The target was a stress-response A/B barrel domain-containing protein from Aspergillus.

Target sequence: MPVYHIALFKLKSDADPKSVRQWQDLAHAMVGKVPGLLELQAGPPVELTAPMAKGYDMGVVVLVDYVETLATFFTHPSHDEVHELYMQVCEQGSTIGYDIEF

Starting nanobody, numbered sequentially along the chain: QVQLVESGGGLVQPGGSLRLSCVASGFTSSNYILNWFRQAPGKEREFVAGVISSSGSLYYADSVKGRFTVSRDDAKNTVYLQMNSLKPEDTGVYYCKRFDLELLYGLWGQGTQVTVSS

Structure prediction before any mutation:
């Protein structure tokens, strides 16, 4: 059964906008490198519904073919660079993950 | 401090066996993913086998299914890779990678060399 991995992030107050953009770009580039990773989208809240984001600044939605692919996704070498940028630009401890199998 | 240490590599003839160990220390969470990767000279690291701690699910690359087995000793914070029926194409540096699902933190071990040759 496929899975949506949904993560919400708060940016650090001093996050470098170039590093945030690089984070998004490298995350998108994982598609095609991780077997079973079908799609990845990342971006800030849409303007219309931004008040509903409750202070979160970035959302990531990942589609994988089944749950074990998430284990590969998190540990894949291509994820290391994405994770380094996450550590640089995001507040630690406030990240929300919510995964949906369908 | 957190550490991952691999051991058990060595030189073995085709058809032989080795058991690799990945010992974790300093981690406070029991909710993790631990995967074995390997890297041959001039190639990228490739996935070999792994375990999801919460479900106990074991999973393998097609090239090693039926020959390699992952197991755990939680009391020793150790994950093992039993490698049987080894082939020359299994040669490489074997790394363990642990991703902590609570801390969102990944760590590579230093690697252990496995050489399969006559």
């Amino acid at each position: 059964m496929p899975v949506y991995h949904i993560a919400l992030f708060k940016l650090k107050s001093d996050a470098d906008p170039k590093s945030v953009r690089q984070w998004q770009d490298l995350a998108h580039a994982m598609v095609g490198k991780v077997p079973g990773l079908l799609e990845l989208q990342a971006g800030p809240p849409v303007e219309l519904t931004a008040p509903m984001a409750k202070g979160y600044d970035m959302g990531v939605v990942v589609l994988v073919d089944y749950v074990e692919t998430l284990a590969t996704f998190f540990t894949h070498p291509s994820h290391d660079e994405v994770h380094e940028l996450y550590m640089q630009v995001c507040e630690q401890g406030s990240t929300i993950g919510y995964d949906i199998e369908f | 401090q957190v550490q991952l240490v691999e051991s058990g590599g060595g030189l073995v003839q085709p058809g032989g066996s080795l058991r690799l160990s990945c010992v974790a220390s300093g981690f406070t969470s029991s909710n993790y993913i631990l995967n074995w990767f390997r890297q041959a000279p001039g190639k990228e690291r490739e996935f070999v086998a792994g375990v999801i701690s919460s479900s106990g699910s074991l999973y393998y690359a097609d090239s090693v299914k039926g020959r390699f087995t992952v197991s755990r000793d939680d009391a020793k914070n150790t994950v093992y890779l039993q490698m049987n029926s080894l082939k020359p194409e299994d040669t490489g540096v074997y790394y363990c990678k642990r991703f902590d699902l609570e801390l969102l933190y990944g760590l590579w071990g230093q690697g252990t060399q496995v050489t399969v040759s006559s």

All structures and binding effects here came from evaluating computer-modelled interfaces, and none was measured.

## Mutant 1: F99Y

Phe99, in the binder's CDR3, lay against the target's Phe74, His79 and His83. Adding a hydroxyl left predicted binding about the same. Tyr99 kept only the Phe74 contact, and the starting design remained the running best.

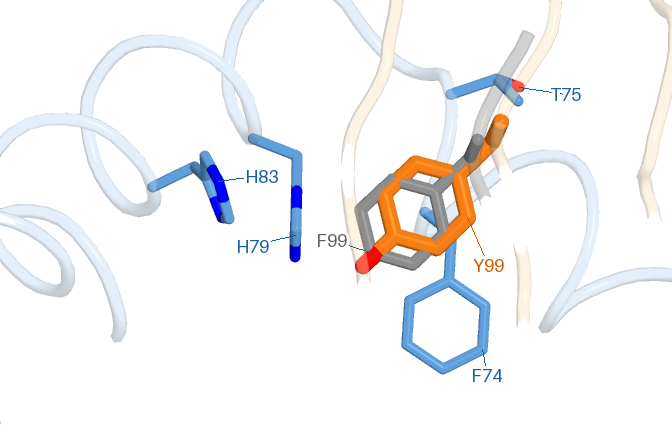
F99Y beside target Phe74, His79 and His83, with the old side chain gray, the new one orange and target residues blue. Here and below, any dashes link polar atoms that lie close in one sampled model; some don't hold up in repeat predictions, and the text doesn't count them.

## Mutant 2: Y105D

Tyr105 of CDR3 only grazed the target's His83. Aspartate in its place was predicted to improve binding, and this mutant became the running best. Asp105 hydrogen-bonded to His83, suggesting that a short carboxylate suited the imidazole better than a loosely placed ring.

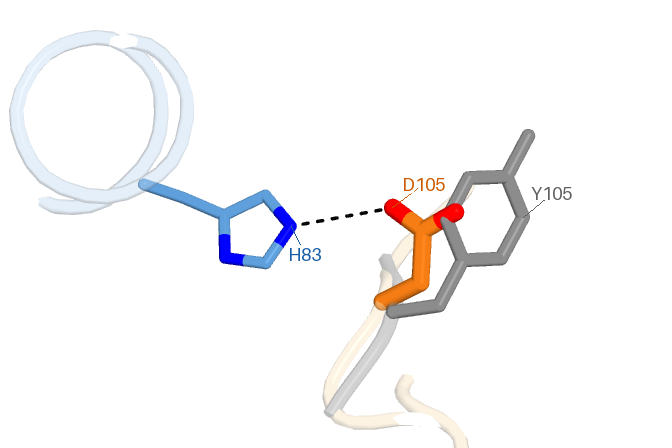
Y105D with target His83.

## Mutant 3: I52F

In CDR2, Ile52 rested on the target's Ala71. With phenylalanine, expected affinity hardly moved, so isoleucine stayed. The ring reached target Glu68 as well as Ala71, but the extra contact brought no evident benefit.

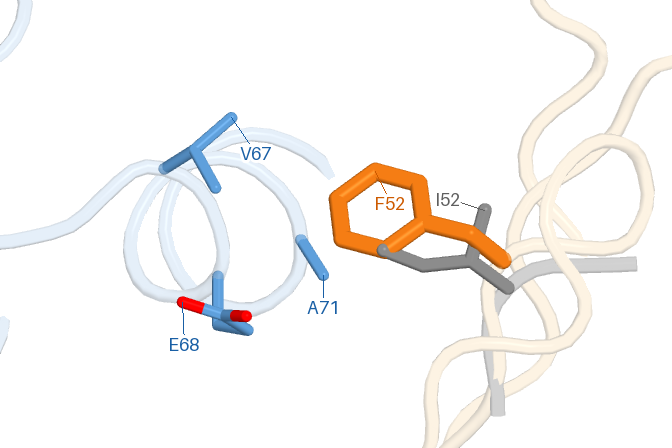
I52F near target Val67, Glu68 and Ala71.

## Mutant 4: Y59H

Tyr59, also in CDR2, covered the target's Glu68 and Ala71. The histidine mutant roughly matched the running best in silico and was set aside. His59 merely brushed Ala71, so the tyrosine's packing probably contributed little.

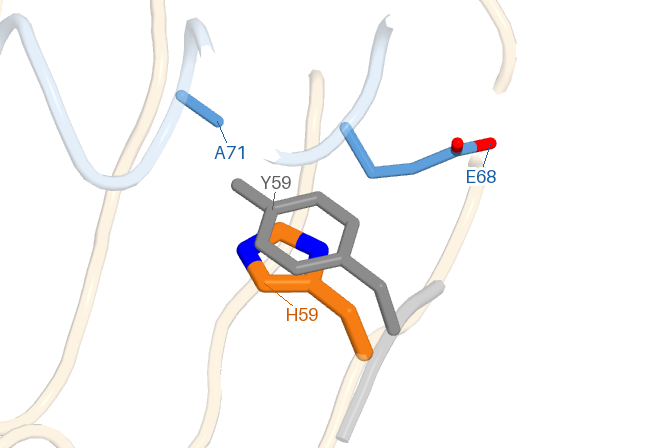
Y59H with target Glu68 and Ala71.

## Mutant 5: L104G

Leu104 of CDR3 leaned on the target's Thr95 and made a backbone hydrogen bond to His83. Removing its side chain was predicted to impair binding, and leucine was retained. Gly104 scarcely reached His83, while the binder's Ile33 lost contact with target Phe74 and Thr75. Lost hydrophobic packing and a more flexible loop may have unsettled the wider interface.

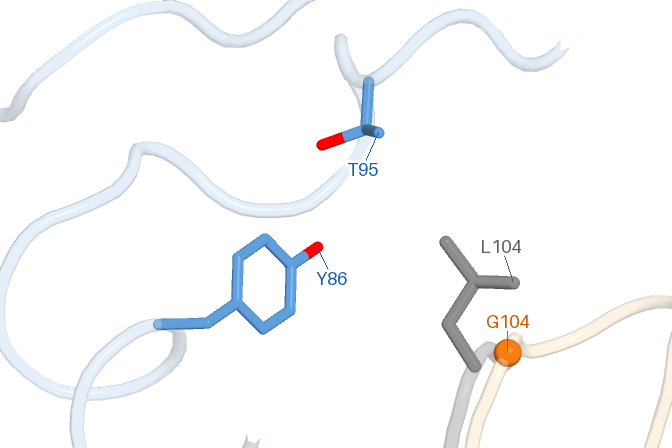
L104G beside target Tyr86 and Thr95.

## Mutant 6: N35R

Asn35 of CDR1 sat against the target's Thr75, hydrogen-bonding to it and to the backbone of Ala71. Arginine was expected to reduce affinity sharply and was rejected. The complex could not be modelled reliably, leaving no contacts to interpret; plausibly, the long, charged side chain did not fit.

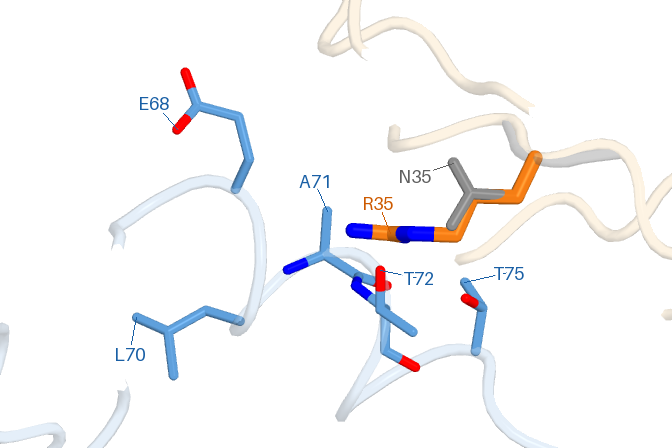
N35R laid onto the earlier design's pose, near target Ala71, Thr72 and Thr75.

## Mutant 7: S57L+Y59H

Two CDR2 residues changed together: Ser57, which had no consistent target contact, and Tyr59, which lay over target Glu68 and Ala71. The pair outperformed the running best in silico, and both substitutions were carried forward with Y105D.

Leu57 and His59 each packed against Glu68, whose methylene groups offer some nonpolar surface. Since Y59H alone had been neutral, the gain probably depended on leucine, either by itself or in concert with histidine. S57L was never tried alone.

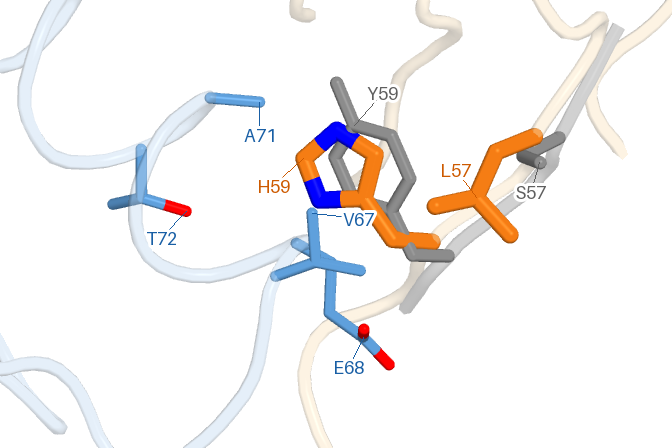
S57L+Y59H with target Val67, Glu68, Ala71 and Thr72.

## Mutant 8: K97R

At the base of CDR3, Lys97 formed a salt bridge with the target's Asp80 and touched Thr75. Arginine was predicted to impair binding severely, so lysine stayed. Arg97 preserved both interactions, but binder Phe99 parted from target His79, and binder Leu104 from target Tyr86. The bulkier guanidinium may have displaced the loop, although these losses only partly explain so large an effect.

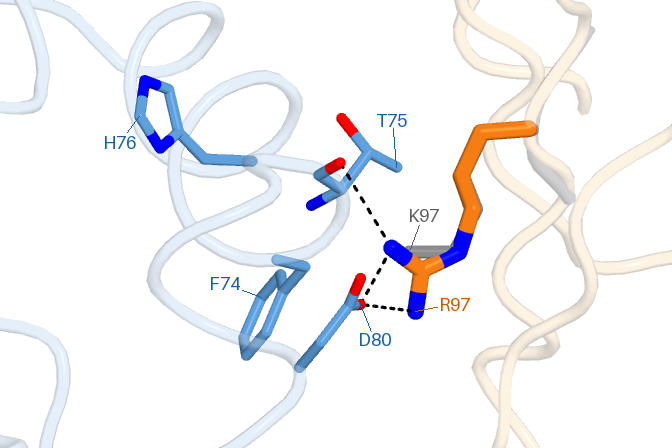
K97R among target Phe74, Thr75, His76 and Asp80.

## Mutant 9: I33A

Ile33 of CDR1 spanned the target's Ala71, Phe74 and Thr75. The alanine mutant underperformed by a wide margin in silico and was dropped. Ala33 reached only Ala71; elsewhere, binder Ile52 picked up target Glu68 and binder Leu104 lost target Tyr86. A lone methyl group probably left a gap where isoleucine had covered the helical surface.

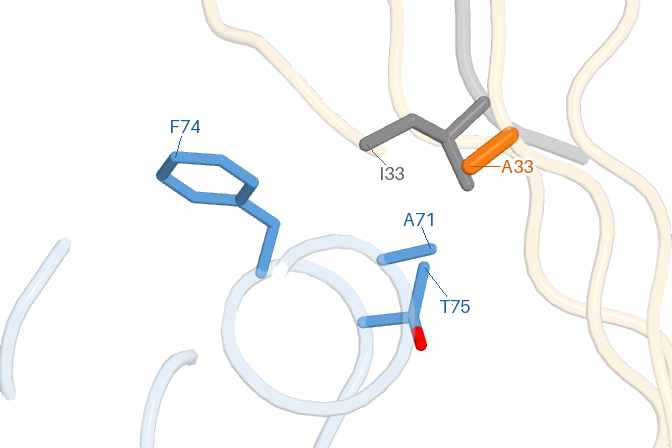
I33A facing target Ala71, Phe74 and Thr75.

## Mutant 10: N35S

Serine replaced the binder's Asn35, which touched target Thr75 and hydrogen-bonded to both it and the Ala71 backbone. This substitution was expected to enhance affinity and joined the running best. Ser35 kept the Thr75 interactions but gave up the bond to Ala71, and binder Leu104 lost contact with target Tyr86. The contacts do not explain the gain, though a smaller polar residue may have fitted with less strain.

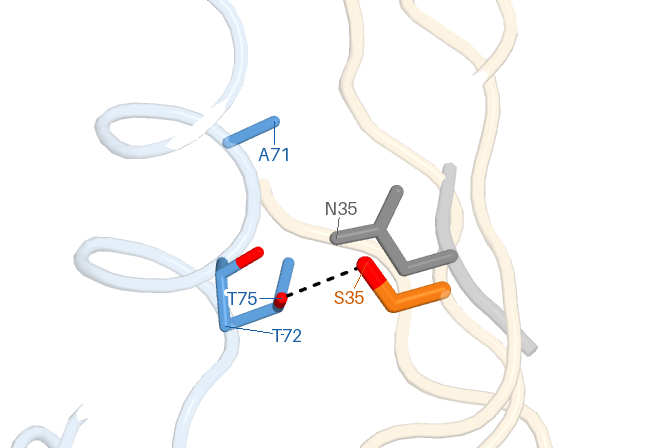
N35S with target Ala71, Thr72 and Thr75.

## Mutant 11: F99Y

The binder's Phe99 now contacted target Phe74 and His79. Tyrosine again made no appreciable difference to predicted binding and was not adopted. Both contacts survived, suggesting that the ring did the work and the hydroxyl added little.

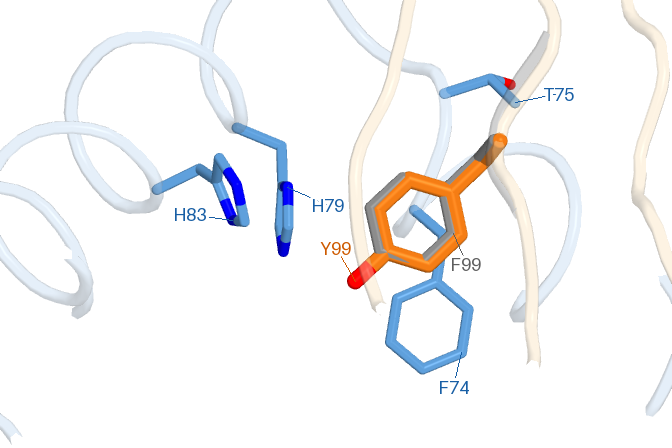
F99Y near target Phe74, Thr75, His79 and His83.

## Mutant 12: I52F

The binder's Ile52, still resting on target Ala71, was again exchanged for phenylalanine. This time binding was predicted to improve, giving a new running best. Phe52 lay across target Glu68, Leu70 and Ala71, and binder Lys97 gained a hydrogen bond to the target's Thr75 backbone.

S57L, Y59H and N35S had all arrived since the earlier, neutral attempt. One or more of them may have let the ring settle against hydrophobic Leu70.

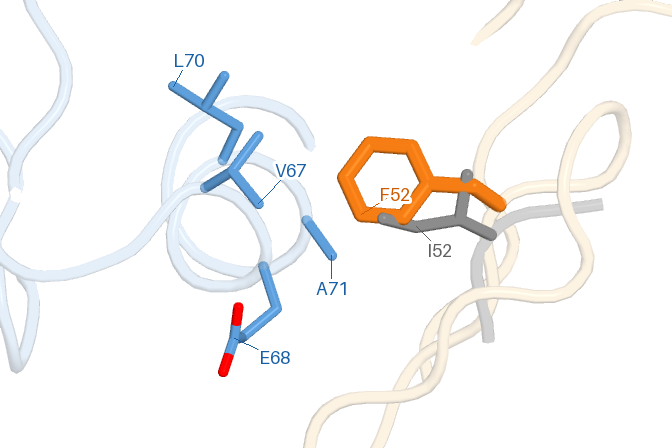
I52F beside target Val67, Glu68, Leu70 and Ala71.

## Mutant 13: L58W

Leu58 of CDR2 made only glancing contact with the target's Glu68. Tryptophan was expected to reduce affinity and was discarded. Its contact with Glu68 was just as marginal, so the interface offered no clear explanation.

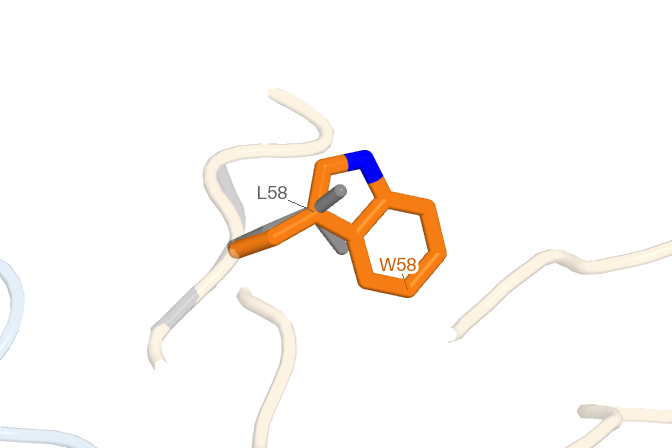
L58W, with no target residue close enough to be drawn.

## Mutant 14: S35D

The binder's Ser35 touched and hydrogen-bonded to target Thr75. With aspartate, the design underperformed in silico, so serine remained. Asp35 held both interactions, while binder His59 lost a hydrogen bond to target Thr72 and gained contact with Ala71. Partly burying a charge without a compensating partner was a likely cost.

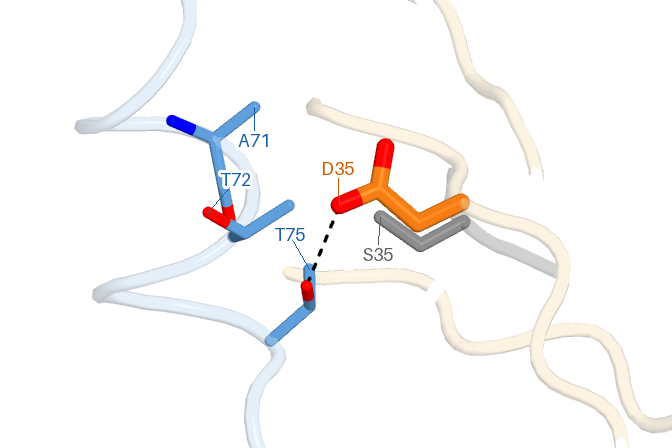
S35D near target Ala71, Thr72 and Thr75.

## Mutant 15: L104F

Phenylalanine replaced the binder's Leu104, which contacted target Thr95 and bonded to His83 through its backbone. The substitution was predicted to impair binding and was not kept. Phe104 retained the hydrogen bond but left Thr95 to lie against target His83 and Tyr86. Together with the glycine result, this suggested a site suited to leucine's size and shape.

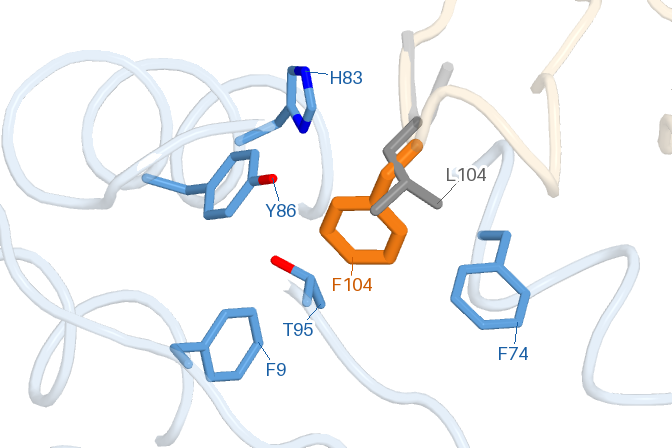
L104F among target Phe9, Phe74, His83, Tyr86 and Thr95.

## Mutant 16: S35R

The binder's Ser35, hydrogen-bonded to target Thr75 and nestled against it, was changed to arginine. Expected affinity fell steeply, and the running best stood. As with N35R, no reliable bound arrangement emerged, consistent with too little room for arginine.

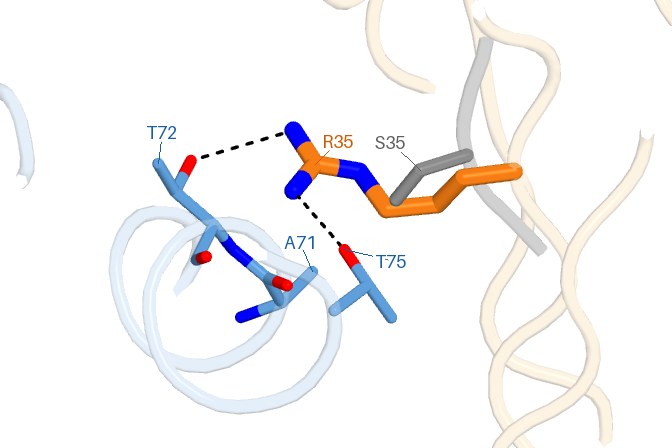
S35R laid out with target Ala71, Thr72 and Thr75.

## The final design

The overall best was mutant 12, carrying N35S+I52F+S57L+Y59H+Y105D. It far outperformed the starting nanobody in silico, and its interface was modelled with confidence.

Final sequence: QVQLVESGGGLVQPGGSLRLSCVASGFTSSNYILSWFRQAPGKEREFVAGVFSSSGLLHYADSVKGRFTVSRDDAKNTVYLQMNSLKPEDTGVYYCKRFDLELLDGLWGQGTQVTVSS

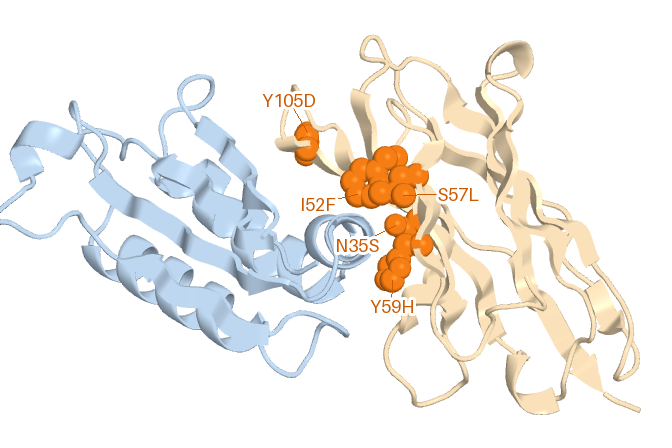
The final complex, with the target pale blue, the binder pale orange and side chains that differ from the start as orange spheres.

## What this target wants from a binder

The predictions favored hydrophobic cover over the target's helical surface from Glu68 to Thr75. The binder's Ile33 covered Ala71, Phe74 and Thr75, and its Phe99 and Leu101 also met Phe74, with tyrosine tolerated at 99. In CDR2, Leu57 with His59 was favored against target Glu68, while Phe52 helped only after other substitutions were in place.

The preferred polar partners were a small, neutral serine at binder position 35 for target Thr75, lysine at 97 for target Asp80, and aspartate at 105 for target His83, although that last contact was simple packing in the final model. Binder position 104 did best with leucine, bridging target His83 and Thr95. Framework residues Phe37, Arg45, Phe47 and Trp108 completed the modelled interface but were never varied.

The predictions weighed most heavily against arginine at binder positions 35 or 97 and against trimming Ile33 to alanine. They also disfavored aspartate at 35, tryptophan at 58, and glycine or phenylalanine at 104.